Interviewer: The target is an IS110 family transposase from an unclassified Candidatus Cardinium, possibly just one domain of it: MKYIGIDIAKSSFVAACPQGEGYTTAIYTNDPDGIALFLAQLDKLFHHCVLEATGNYGALLVKMLLESEVSVSVVNPKQIKHFSRVMQYTTKTDKVDAKLIALYGSKMEPKPCTMPLESIQALNVNSGLSSPIRC

The starting binder is a nanobody: QVQLQESGGGLVQAGGSLRLSCAASGNTGGIRKYGWYRQAPGKEREFVAAITLRGDTKYADSVKGRFTISRDNAKNTVYLQMNSLKPEDTAVYYCASLESGYWGQGTQVTVSS

Backbone model:
């Protein structure tokens, strides 16, 4: 499983993807078009996205990831912050970034969010059903 | 908290068929993706096949067209139908949960010429 760290904001997000012993990063718009471009780069069987729980900014991305059957976890920001201290991870701004979130995913293997099976199967028939996502 | 148990391995002649089963037990409600891996003596473990909850599948090139992965979500069971078996398919076959990293103990498949 390859863990992808996502630093989500109101209008955009940064994705950190594992490459070799490090990460490559890319930025996407936080809207249906930007998320569709991001999803096109993913392998639903081997990629696992990780985000911090930051208000409602990640809600659309998490929904679209689950609808595409890509694994996704939403993690308490306090846990990421504690992890950064334990790992002695530092940046110029001391802010959590997408690479730190990816590293957290690879080391901690957070539990994925779920969508009920009937909701996933309904997407194949375009029923318009909506069910609560559980993280 | 999750146990994966493989069964259906054995000895079979080249060109024969086997069906492997992987029964999941315990707290399985979060497990959405399963895979089959195999390891021959002296080799690294290699990917064979995977399946999502919706039924989307992926296969290693070496087994494509001969092996079929399927699942019965009501029984929490994953299957690997192996047809046209070759001596090169001889290995221990492992079931895995792709998201959570649970592994079964493995079942031996031996294909004689």
């Amino acid at each position: 499983m390859k863990y992808i760290g996502i630093d989500i904001a109101k209008s955009s997000f940064v994705a950190a993807c594992p490459q070799g012993e490090g990460y490559t990063t890319a930025i996407y718009t936080n809207d249906p078009d930007g998320i569709a471009l991001f999803l096109a780069q993913l392998d639903k069987l081997f990629h696992h996205c990780v985000l911090e729980a930051t208000g409602n900014y990640g809600a659309l991305l998490v929904k679209m990831l689950l609808e595409s059957e890509v694994s996704v976890s939403v993690v308490n920001p306090k846990q990421i912050k504690h992890f950064s201290r334990v790992m002695q991870y530092t940046t110029k701004t001391d802010k959590v970034d997408a690479k730190l979130i990816a590293l957290y995913g690879s080391k901690m293997e957070p539990k994925p969010c779920t969508m009920p099976l009937e909701s996933i199967q309904a997407l194949n028939v375009n029923s318009g059903l909506s069910s609560p996502i559980r993280c | 908290q999750v146990q994966l148990q493989e069964s259906g391995g054995g000895l079979v002649q080249a060109g024969g068929s086997l069906r492997l089963s992987c029964a999941a037990s315990g707290n399985t409600g979060g497990i959405r993706k399963y895979g089959w891996y195999r390891q021959a003596p002296g080799k690294e473990r290699e990917f064979v096949a995977a399946i999502t909850l919706r039924g989307d599948t992926k296969y290693a090139d070496s087994v494509k067209g001969r092996f079929t992965i399927s699942r019965d979500n009501a029984k929490n069971t994953v299957y690997l139908q192996m047809n046209s078996l070759k001596p090169e398919d001889t290995a221990v076959y492992y079931c895995a949960s792709l998201e959570s990293g649970y592994w079964g103990q493995g079942t031996q498949v031996t294909v004689s010429s």

Where do they meet?

Designer: At the target's D43 to F46 loop, its E69 and S71, and nearby residues including P112 and L117. The nanobody reaches them mainly through CDR2, along with K33 in CDR1, F47 in the framework and E99 in CDR3. Numbering is sequential along each chain, with no antibody scheme. All structures and binding effects here are predicted from computer models, not measured. Each trial edits the baseline, meaning the best design so far.

Interviewer: Is D to Y at position 56, in CDR2, expected to increase affinity?

Designer: Yes, a large increase is expected. The aspartate forms a salt bridge with the target's K44, but also lies near the like charge of E69. Tyrosine packs against K44 and L45, and the binder's R54 gains a hydrogen bond to the target's N124. Added packing and relief from repulsion probably outweigh the lost bridge. This becomes the baseline.

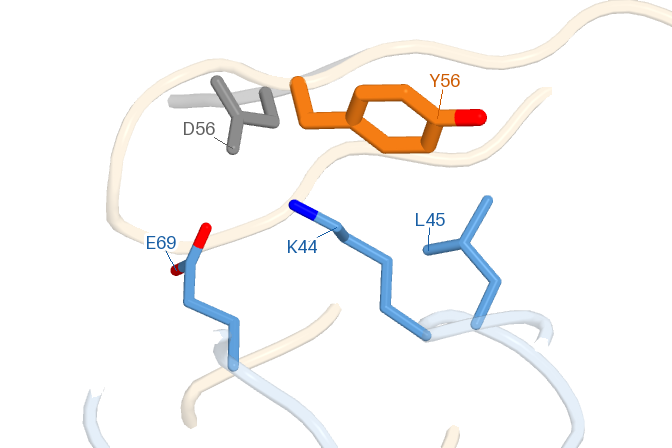
D to Y at position 56, with the old side chain gray, the new one orange, and target residues K44, L45 and E69 blue. Dashes in these pictures mark polar contacts in a single prediction; the description keeps to bonds found in a majority of the models.

Interviewer: What is your verdict on K to M at position 58, also in CDR2: help, hindrance or neither?

Designer: A major hindrance, by prediction. Lysine pairs with the target's D43 while lying against L45 and F46. Methionine has similar reach but no charge, and the variant has no reliable bound arrangement, which suggests the salt bridge matters. Lysine stays.

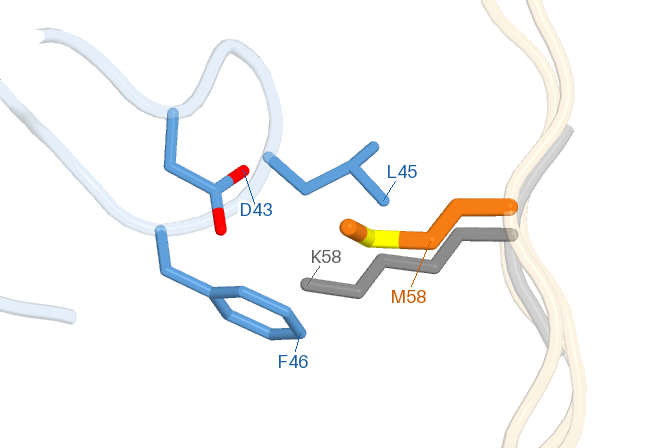
K to M at position 58, beside target residues D43, L45 and F46.

Interviewer: How does L to A at position 98, in CDR3, affect the bound state?

Designer: The modelled bound state is destabilised. Leucine only grazes the target's M1 and L45, and alanine makes no consistent contact. So little is lost that the contacts hardly explain the result. We keep leucine.

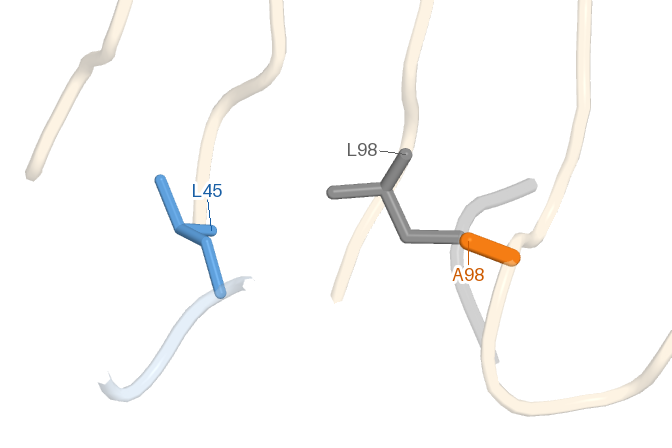
L to A at position 98, near the target's L45.

Interviewer: Is R to A at position 54, in CDR2, a gain or a loss for binding?

Designer: A predicted gain. Arginine packs against the target's E69 and I120, and hydrogen-bonds to N124 and the backbone of E67. Alanine keeps only this position's main-chain hydrogen bond to E69, while the binder's L98 settles against L45. Fewer contacts don't readily explain a gain, though holding a long, flexible arginine in place may cost more than it returns. Alanine joins the baseline.

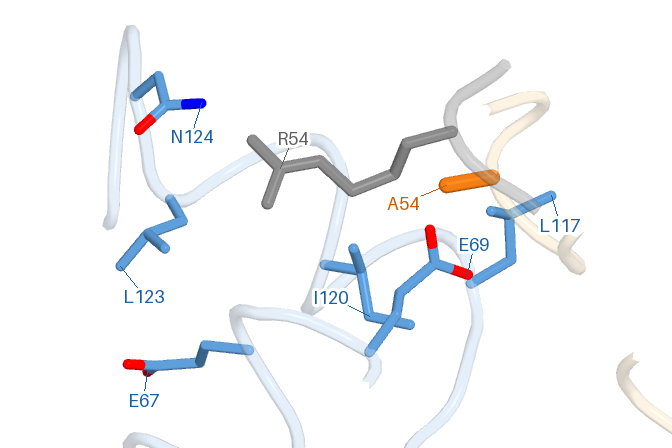
R to A at position 54, with target residues including E67, E69, I120 and N124.

Interviewer: Is the variant with E to M at position 99, in CDR3, predicted to bind more strongly?

Designer: No, it is predicted to bind more weakly. Both side chains rest against the target's S71 and P112, but only glutamate hydrogen-bonds to S71. Packing alone seems a poor substitute beside that hydroxyl, so glutamate stays.

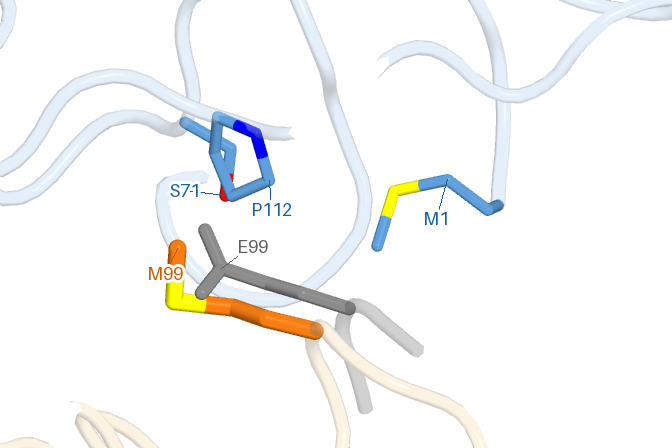
E to M at position 99, among target residues M1, S71 and P112.

Interviewer: Should we expect higher affinity from L to H at position 53, in CDR2?

Designer: No; a decrease is expected. Histidine preserves the main-chain bond to the target's E69 and the contact with L117. Elsewhere, the binder's T52 gains packing with K44 and L45, and K58 with F46, but R32 loses T114 and L98 loses L45. With those mixed shifts the cause is unclear, though leucine may simply suit the nonpolar L117 better. The baseline is unchanged.

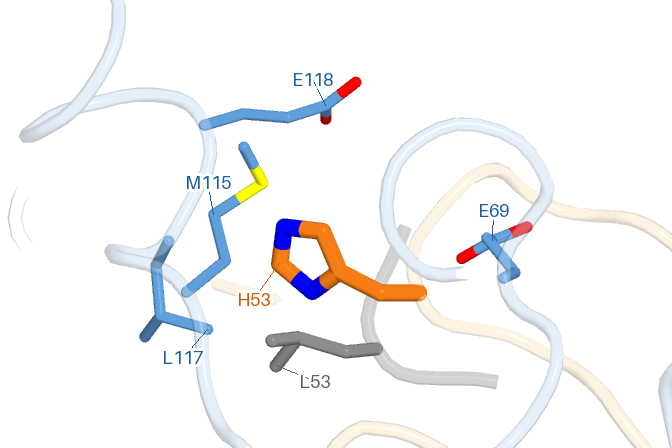
L to H at position 53, near target residues E69, M115, L117 and E118.

Interviewer: Does L to Q at position 98 help, hinder or do neither?

Designer: It is predicted to hinder. Leucine's packing against the target's L45 gives way to a hydrogen bond with that residue's backbone, and the binder's K58 picks up contact with F46. The new bond may not repay the cost of drawing a polar amide out of water. Leucine remains.

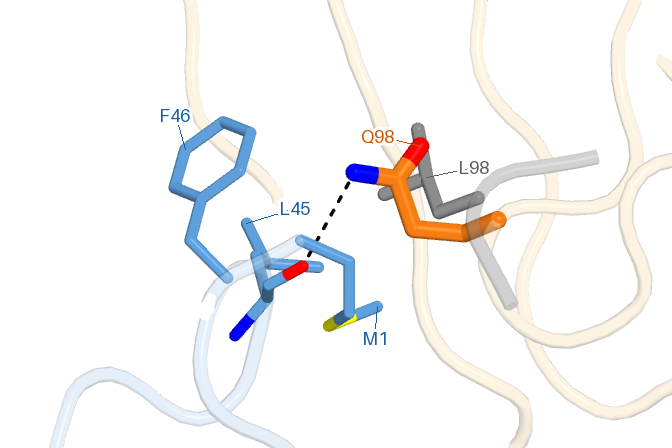
L to Q at position 98, beside target residues M1, L45 and F46.

Interviewer: How would you characterise the impact of K to R at position 58?

Designer: The computed bound state is stabilised. Arginine makes the same contacts as lysine, a salt bridge to the target's D43 and packing against L45. Those don't account for the difference, but its broad guanidinium group may meet the carboxylate with better geometry. Arginine is carried forward.

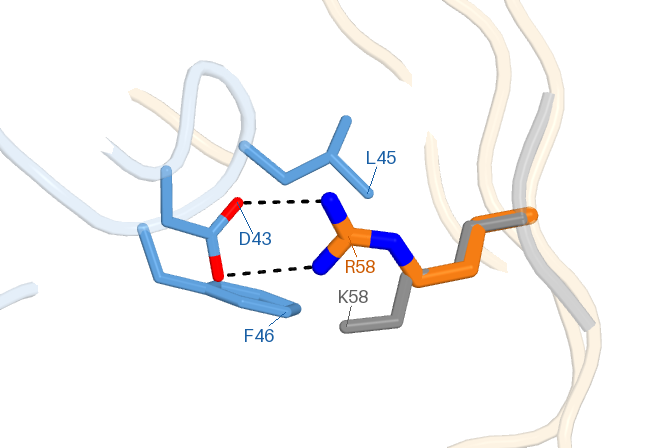
K to R at position 58, with target residues D43, L45 and F46.

Interviewer: In your view, is Y to V at position 56 a gain or a loss?

Designer: A large predicted loss. Tyrosine covers the target's K44 and L45, whereas valine just brushes K44. The binder's T52 gains packing with L45 but loses it with E69, and R32 loses T114. Valine is uncharged too, so avoiding repulsion is apparently not enough; the side chain seems to need reach and surface. Tyrosine stays.

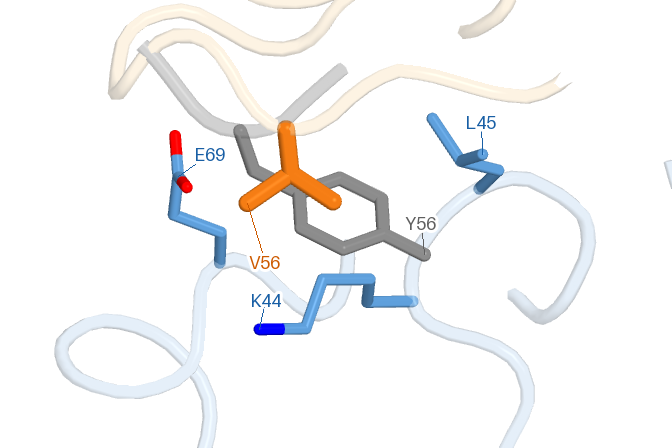
Y to V at position 56, near target residues K44, L45 and E69.

Interviewer: Is binding predicted to be stronger with R to Y at position 58?

Designer: No, it is predicted to be far weaker. Arginine bridges to the target's D43 and leans on L45; with tyrosine, the complex cannot be placed with confidence. As with methionine, a neutral side chain seems unable to replace the charge. We keep arginine.

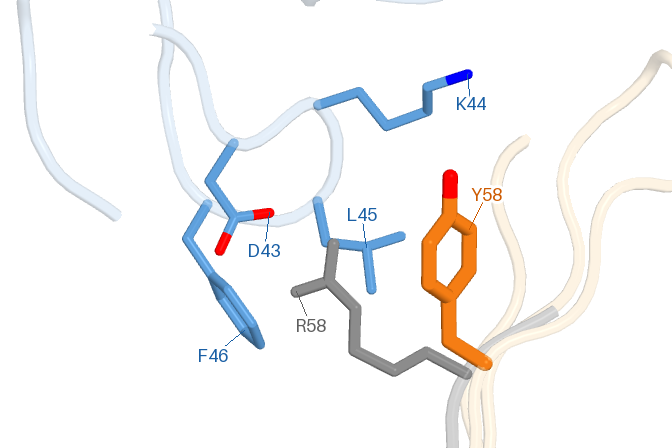
R to Y at position 58, beside target residues D43, K44, L45 and F46.

Interviewer: Is T to H at position 52, in CDR2, expected to raise affinity?

Designer: No; a steep decrease is expected. Threonine both hydrogen-bonds to the target's E69 and packs against it. Histidine yields no dependable bound structure, so I can only infer that its ring crowds a spot suited to a small hydroxyl side chain. Threonine stays.

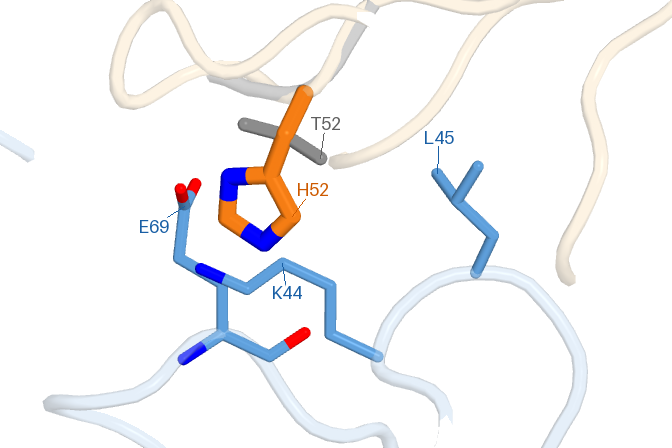
T to H at position 52, laid onto the earlier design's pose, with target residues K44, L45 and E69.

Interviewer: What is your verdict on L to Y at position 53?

Designer: A predicted hindrance. Tyrosine retains the main-chain bond to the target's E69 and the packing with L117, so the contacts offer no explanation. Taken with histidine, it hints that an aliphatic side chain fits here better than a flat ring. Leucine is retained.

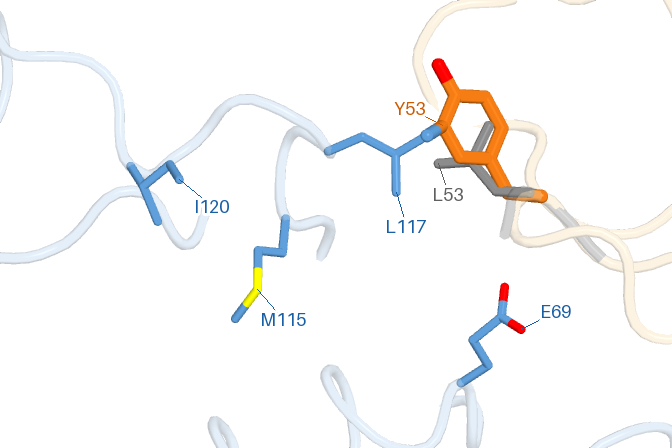
L to Y at position 53, among target residues E69, M115, L117 and I120.

Interviewer: What does L to N at position 98 do to the bound state?

Designer: It destabilises it in the model. Leucine lightly touches the target's M1 and L45, asparagine lightly touches M1 and F46, and the binder's E99 stops packing against S71. Since alanine and glutamine also fall short, leucine's nonpolar bulk may help position CDR3. The baseline stands.

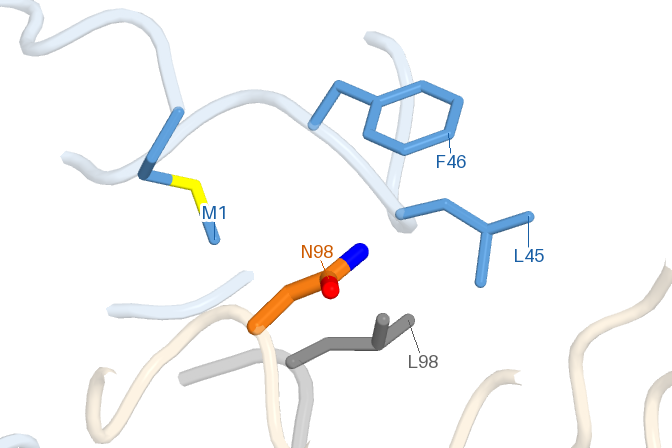
L to N at position 98, near target residues M1, L45 and F46.

Interviewer: Would you call Y to F at position 56 a gain or a loss?

Designer: Seemingly neither; the prediction is a wash. Phenylalanine lies against the target's K44 and L45 just as tyrosine does, suggesting that the ring does the work and the hydroxyl adds little. Tyrosine stays in the baseline.

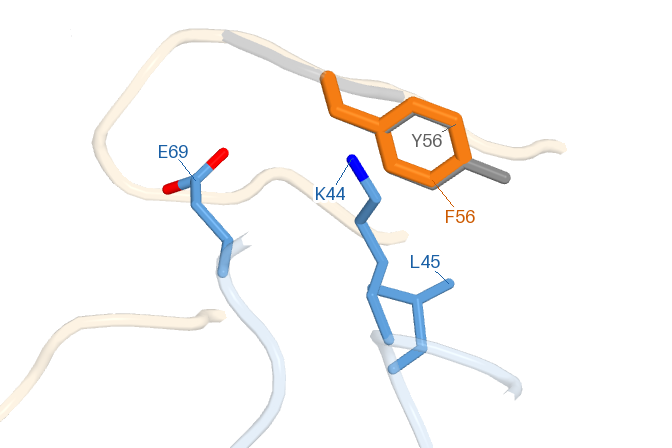
Y to F at position 56, with target residues K44, L45 and E69.

Interviewer: Is the variant with R to I at position 58 predicted to bind more strongly?

Designer: No, much more weakly, according to the model. Arginine's salt bridge to the target's D43 and its packing with L45 give way to no trustworthy arrangement at all. Three differently shaped neutral residues share this result, pointing to the missing positive charge. Arginine stays.

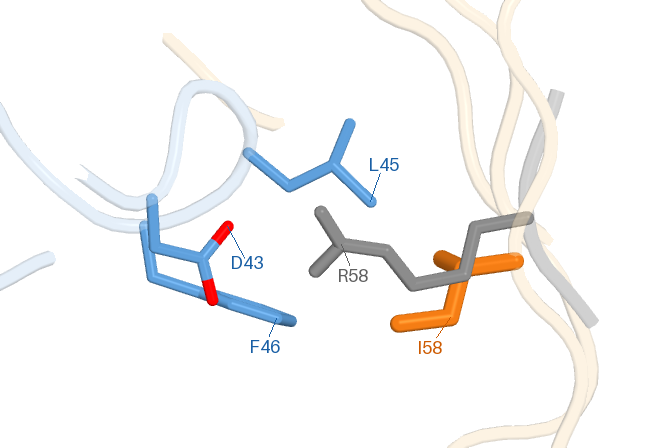
R to I at position 58, beside target residues D43, L45 and F46.

Interviewer: Which design is best overall?

Designer: The one combining D to Y at position 56, R to A at position 54 and K to R at position 58. It is predicted to bind far better than the start, with a confidently modelled interface.

Its sequence is: QVQLQESGGGLVQAGGSLRLSCAASGNTGGIRKYGWYRQAPGKEREFVAAITLAGYTRYADSVKGRFTISRDNAKNTVYLQMNSLKPEDTAVYYCASLESGYWGQGTQVTVSS

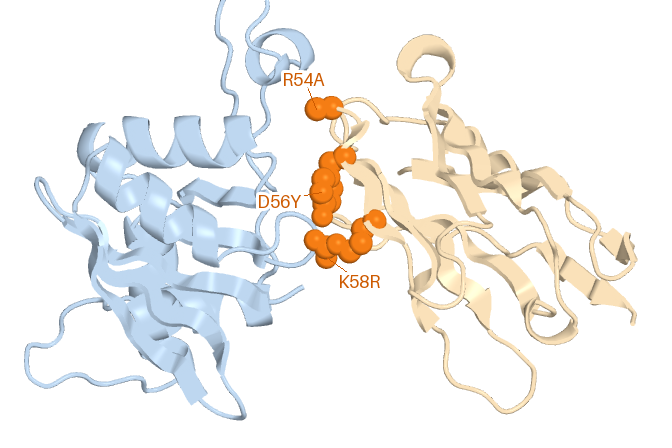
The whole final complex, with the target pale blue, the binder pale orange, and side chains that differ from the start as orange spheres.

Interviewer: What does this target want from a binder?

Designer: The predictions favor a positive charge at binder position 58, preferably arginine, facing the target's D43, and an aromatic ring at 56 across K44 and L45. Around the target's E69, they favor threonine at 52 and main-chain hydrogen bonds from 53 and 54, with leucine at 53 against L117 and a small alanine sufficing at 54. In CDR3, they favor leucine at 98 and glutamate at 99, bonded to the target's S71.

The binder's R32, K33, F47 and A50 also contact the target, but no trial tests their preferences.

The predictions argue most strongly against a neutral residue at 58, valine or aspartate at 56, and histidine at 52. They also disfavor rings at 53, small or polar replacements at 98, and giving up the hydrogen bond at 99.